Mutations in a nanobody designed against a Streptomyces MDMPI C-terminal domain-containing protein

Target sequence: MALPAPWPHEPARIGLHAAEGESWVLDLTASGSRVLDGRPETATGLHGPASDLLLTLHGRLSADSLRIQGDRAVLENLLSWPHLD

Starting nanobody (the binder), numbered sequentially along the chain: QVQLVESGGGVVQPGRSLRLSCAASGSLSSFNSIGWYRQAPGKQRELVASILINLNLPNYADSVKGRFTISRDNSKNTMYLQMNSLKPEDTAVYYCYAKRSRWGSLSDVTYTDYWGQGTQVTVSS

This is the structural model for those sequences.
């Protein structure tokens, strides 16, 4: 079992919205990352095809093909997070 | 230098199970994502399963959903692939895989791929 890494920034919620209609909300806190049920509205989000969302989260594709909603710095923090120890 | 070493491959009958292991020479938490690819003779290498480390989000190829499970033990720097209900079409060399990504901006990402040497899985009667 792997324990979730604590989020090292101010708590944030990030919406991930697939063009196909599905949406997910990431809840990022000192307790780590989790996916929220209910899909609350968020100030920060990424919109685009589901495949592009996955590729961007995996660090294989820049965010150029996605529509960025809200604070870009929050998204930069999310995407650069895997290199923090 | 990152090293990934697979083990646990073998020859099994259809319907049986195998567990593959991948030992890393460093901390698994240093990677953006880790996972497993496979390559059957005459075919291109394909993704089997992967996991985003910090988000703890697994992803599976459609052909293995419900049959294969990716997991890890951070204290041993080892990840696993549990393969249940094996079919002849699962016959392949299985490669352990890891990636580090570096973001300069939302428009600028580079990455480095790390591969193991592979372990053979053969499913035949």
């Amino acid at each position: 079992m792997a324990l979730p890494a604590p989020w090292p920034h101010e708590p944030a919620r990030i919406g991930l919205h697939a063009a196909e209609g599905e949406s997910w909300v990431l809840d990022l806190t000192a307790s780590g990352s989790r996916v929220l049920d209910g899909r609350p509205e968020t100030a920060t989000g990424l919109h685009g095809p589901a495949s592009d969302l996955l590729l961007t989260l995996h660090g294989r594709l820049s965010a150029d093909s996605l529509r960025i909603q809200g604070d870009r710095a929050v998204l930069e923090n999310l995407l650069s997070w895997p290199h923090l120890d | 230098q990152v090293q990934l070493v697979e083990s646990g491959g073998g020859v099994v009958q259809p319907g049986r199970s195998l567990r593959l292991s991948c030992a890393a020479s460093g901390s698994l938490s240093s990677f953006n994502s880790i996972g497993w690819y496979r390559q059957a003779p005459g075919k291109q290498r394909e993704l089997v399963a992967s996991i985003l480390i910090n988000l703890n989000l697994p992803n599976y190829a459609d052909s293995v959903k419900g049959r294969f499970t990716i997991s890890r033990d951070n204290s041993k720097n080892t990840m696993y692939l549990q393969m249940n209900s094996l079919k002849p079409e699962d016959t392949a060399v299985y490669y352990c895989y890891a990636k580090r990504s570096r973001w300069g901006s939302l428009s600028d990402v580079t990455y480095t791929d790390y591969w193991g040497q592979g372990t053979q899985v053969t499913v035949s009667s």

All structures and binding outcomes described here are computed predictions, not measurements.

The first design models S30M+K99H, which appears to enhance predicted binding greatly. In CDR3, K99 hydrogen-bonds to the backbone of target H58 and rests against target R60. H99 keeps both contacts and adds hydrogen bonds to R60 and the target G59 backbone, although binder S101 loses its own bond to G59. M30 in CDR1 only grazes target H83, so the histidine is the likelier contributor. Both mutations are carried forward.

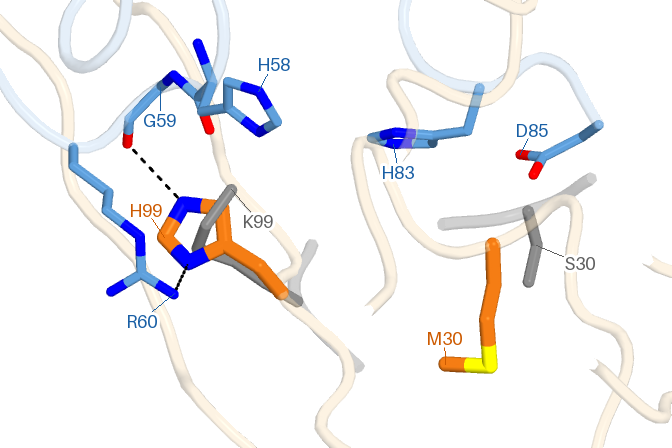
K99H and S30M beside target H58, G59, R60 and H83, with old side chains gray, new ones orange and target residues blue. Here and below, any dashes link polar atoms that lie close in one sampled model; a bond that most other predictions lack is treated as absent in the text.

Following S101Y+L106F, the complex shows much weaker predicted binding than the best design so far, and cannot be modeled reliably. In CDR3, S101 lay against target G59, and L106 against the helical target residues R72, L75 and E76. Either aromatic ring may be too bulky for its site.

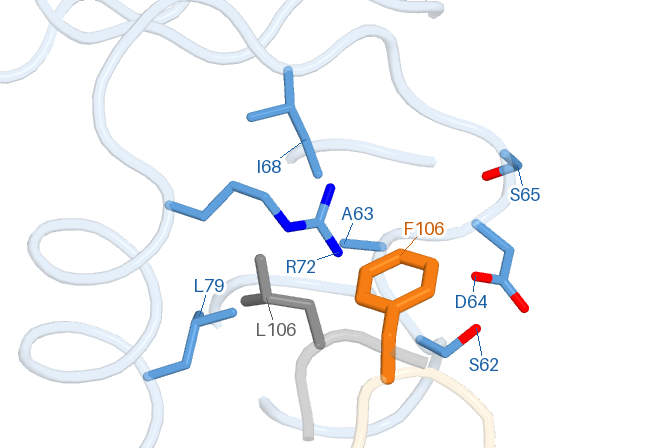
L106F laid onto the earlier pose, near target A63, R72 and L79.

With L52N+H99Y, the nanobody is predicted to bind far more loosely, and its placement is uncertain. L52 in CDR2 covered target L57 and H58, a surface that polar asparagine probably suits less well. Tyrosine is unlikely to reproduce the hydrogen bonds of the smaller H99 ring.

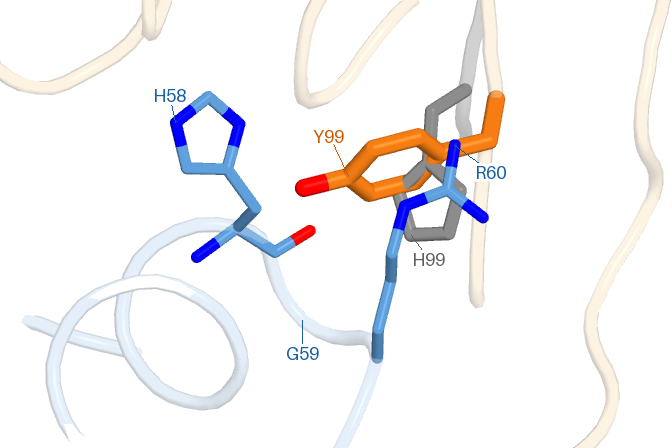
H99Y laid onto the earlier pose, beside target H58, G59 and R60.

The predicted interaction with the N32S+N56G variant is essentially unaffected. In CDR1, S32 keeps the contact with target P82 but loses the bond N32 made to the target H58 backbone. In CDR2, G56 gives up contacts with target A2 and P4. These interactions seem dispensable, but with no gain the S30M+K99H design is retained.

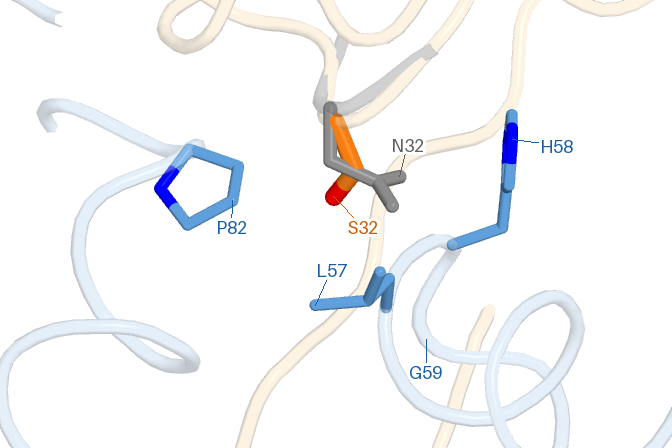
N32S near target H58 and P82.

For N32Q+D113G, predicted binding is sharply down, with no dependable complex. Glycine removes the salt bridge between CDR3 D113 and target R60. Since the bond from N32 to target H58 appeared expendable, the lost charge pair is a plausible cause, though the longer glutamine may also crowd target P82.

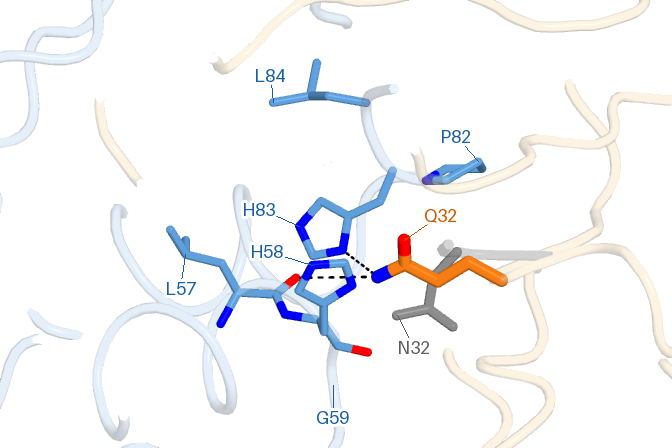
N32Q near target H58, P82 and H83.

Modeling H99L+D108N suggests severely impaired binding and leaves the orientation unresolved. D108 in CDR3 only brushed target S62, whereas H99 hydrogen-bonded to target H58, G59 and R60. A leucine side chain cannot make those bonds, which probably matters more.

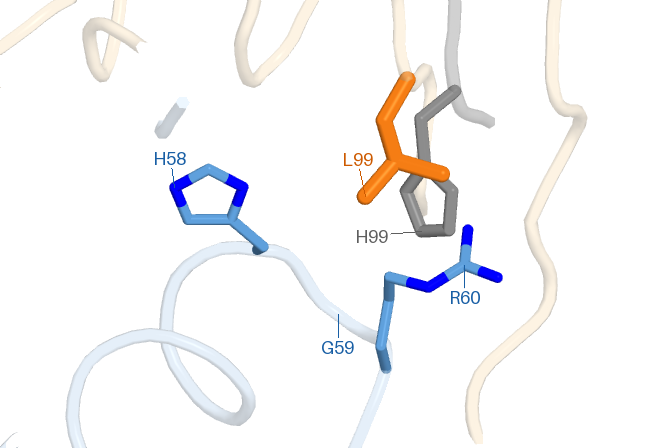
H99L beside target H58, G59 and R60.

After S50T+L52R, computed binding is much poorer, and no trustworthy arrangement emerges. S50 in CDR2 had little contact with target H58. Arginine puts a long, charged side chain where L52 met target L57 and H58, a likely mismatch for a site that seems to prefer nonpolar contact.

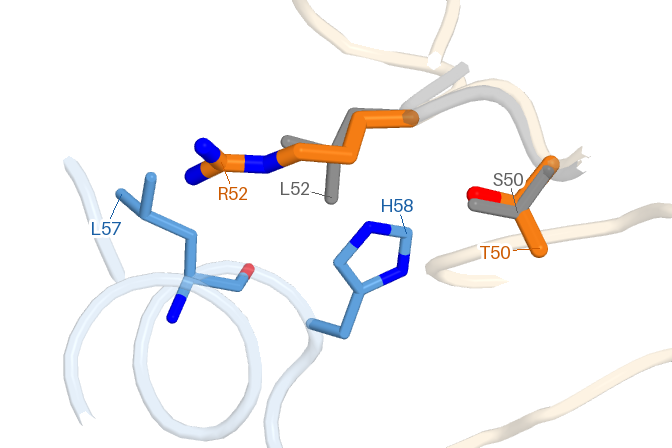
L52R and S50T laid onto the earlier pose, beside target L57 and H58.

The L57E+Y111D variant is expected to be a far looser binder, with an ill-defined position on the target. Binder L57 in CDR2 lightly touched target L26 and V35, unpromising neighbors for a carboxylate. Y111 in CDR3 lay against target R60, and aspartate removes that aromatic surface despite offering a complementary charge.

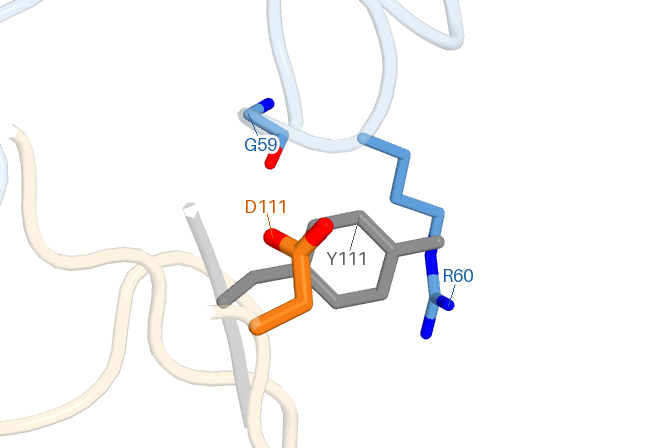
Y111D laid onto the earlier pose, near target G59 and R60.

The predicted interaction suffers badly with S33G+R102H. Binder S33 in CDR1 both touched and hydrogen-bonded to target H58, which glycine scarcely reaches. In CDR3, H102 loses the marginal contact R102 had with target H83. Binder H99 also loses its bond to target G59, suggesting that the disturbance spreads, and a few new contacts elsewhere do not compensate.

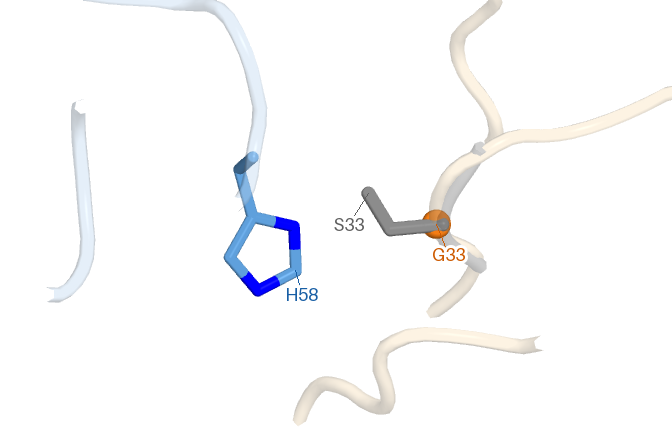
S33G beside target H58.

For N56V+V109W, predicted binding falls steeply, and the complex is not placed with confidence. The contacts of N56 with target A2 and P4 were lost earlier at little apparent cost. V109 in CDR3 fitted against target G59, L61 and S62, where tryptophan may simply be too large.

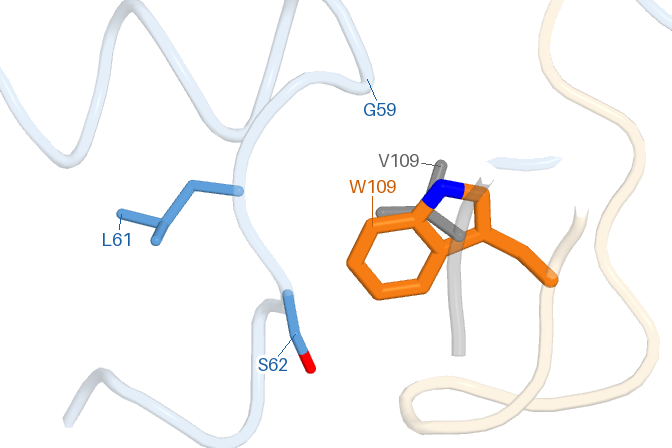
V109W beside target G59, L61 and S62.

The next design models N54L+D108R, which appears to strengthen predicted binding. N54 in CDR2 hydrogen-bonded to the backbone of target A5, W81 and P82. L54 instead nestles against target L26, L78 and W81, while neighboring binder L55 shifts from L78 and W81 toward target L16 and W24. R108, like D108, only skims target S62, so fuller coverage of the hydrophobic patch is the likelier explanation. This becomes the best design so far, and later mutations build on it.

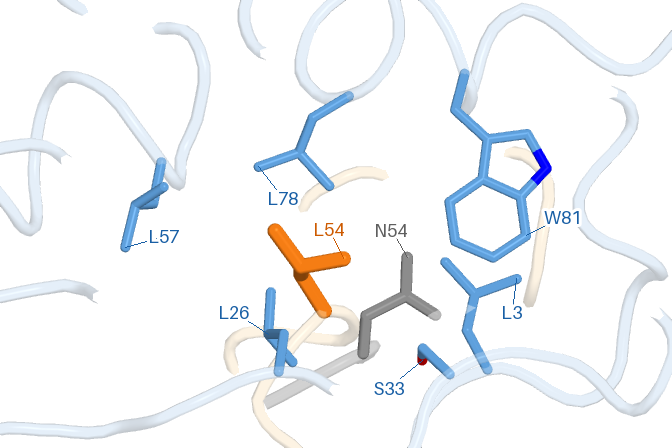
N54L, with the old binder laid onto the new pose, near target L26, L78 and W81.

Following H99T+S101T, the complex shows a large drop in predicted binding. T99 loses the histidine's hydrogen bonds to target H58, G59 and R60, probably because it is too short. T101 loses the backbone bond that S101 made to target H83 and only grazes G59. The bond from binder W103 to target L79 also disappears.

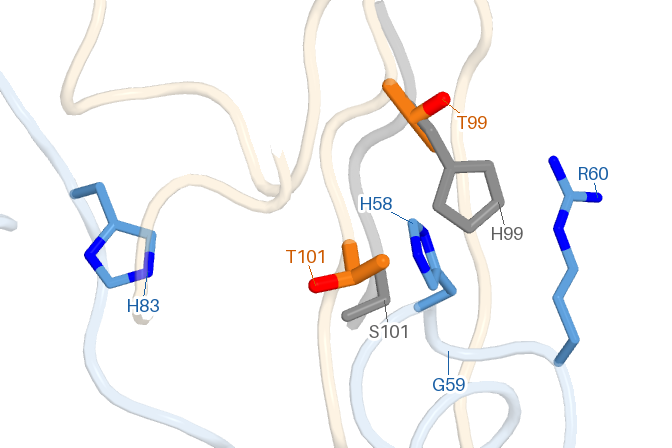
H99T and S101T near target H58, G59, R60 and H83.

With N32S+W103R, the nanobody is predicted to bind much less tightly and has no well-defined orientation. N32 touched target H58, but N32S was tolerated in an earlier background, so suspicion falls on W103R. This CDR3 tryptophan contacted target T56, S62, L79, S80 and H83 and hydrogen-bonded to the L79 backbone. Flexible, charged arginine is unlikely to fill that space as the indole does.

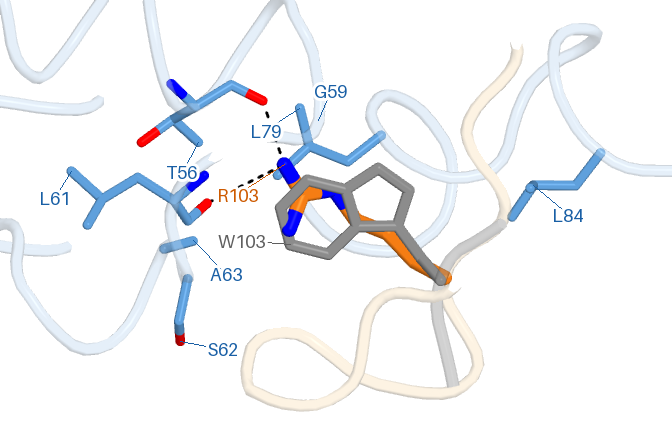
W103R among target T56, S62 and L79.

The computed interaction with the L52M+I53S variant deteriorates markedly. M52 retains the leucine's contacts with target L57 and H58, but S53 largely loses the hold I53 had on target L3. Binder L55 also leaves target L16 and W24, and binder S33 loses its bond to H58. The two original side chains may help hold CDR2 in shape.

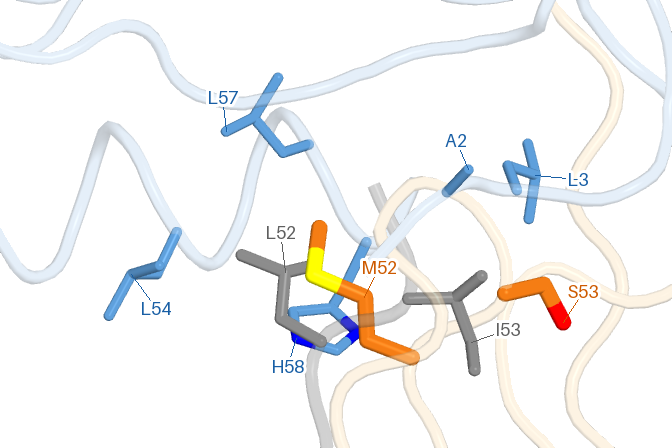
L52M and I53S near target L3, L57 and H58.

For S33I+Y111K, predicted binding is far lower, and the modeled complex is unreliable. Isoleucine cannot make the hydrogen bond from binder S33 to target H58 and adds bulk there. Y111 only brushed target G59 in this background, but lysine may bring an unfavorable positive charge near target R60.

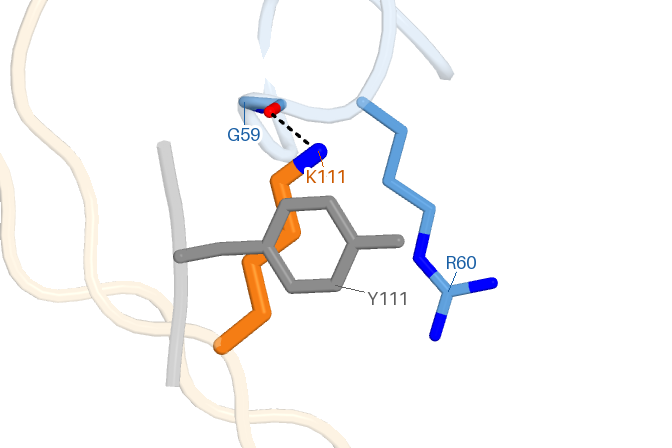
Y111K near target G59 and R60.

Modeling L55F+S101Y points to greatly impaired binding, without a credible docking position. L55 sat among target L16, W24, L26 and V35, where phenylalanine preserves hydrophobicity but changes shape. S101Y was also part of an earlier unfavorable pair, so crowding at target G59 could suffice, and the effect of L55F remains unclear.

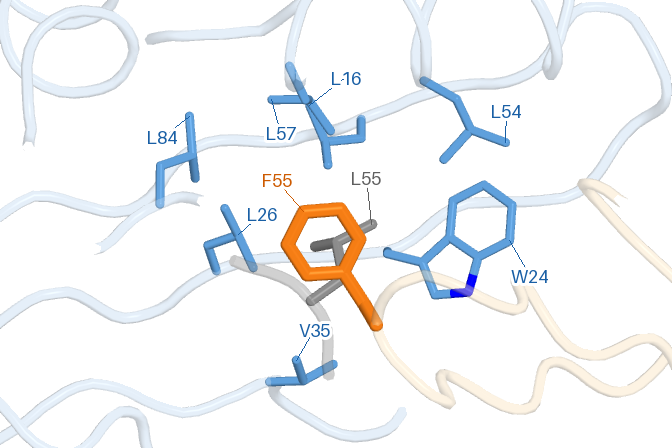
L55F among target L16, W24, L26 and V35.

The best design overall carries S30M+K99H+N54L+D108R. It has a confidently modeled interface and is predicted to bind far better than the starting nanobody.

Final sequence: QVQLVESGGGVVQPGRSLRLSCAASGSLSMFNSIGWYRQAPGKQRELVASILILLNLPNYADSVKGRFTISRDNSKNTMYLQMNSLKPEDTAVYYCYAHRSRWGSLSRVTYTDYWGQGTQVTVSS

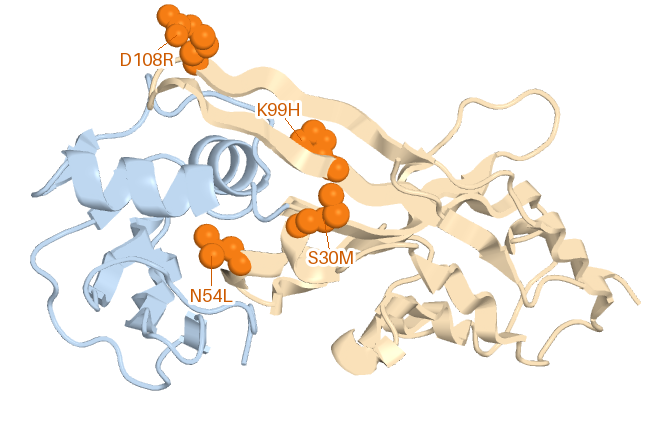
The final complex, with the target pale blue, the binder pale orange and side chains that differ from the start shown as orange spheres.

Because the mutations come in pairs, preferences at single positions are inferences. At target H58, G59 and R60, the predictions favor precise polar partners: histidine at binder position 99, serine at 33 and an aspartate at 113 to pair with R60. On the hydrophobic surface formed by target L3, L16, W24, L26, L57, L78 and W81, they favor aliphatic side chains, namely binder L52, I53, L54 and L55. In CDR3 they favor tryptophan at 103 beside target T56 and L79, leucine at 106 against the target helix, and compact side chains at 101 and 109 next to target G59.

The changes to avoid, by these predictions, are replacing H99 or W103, putting polar or charged residues at binder positions 52 and 53, adding aromatic bulk at 101 or 109, and exchanging Y111 for a charged residue. Binder positions 32 and 56 appear to tolerate small side chains, and positions 30 and 108 make little direct contact with the target.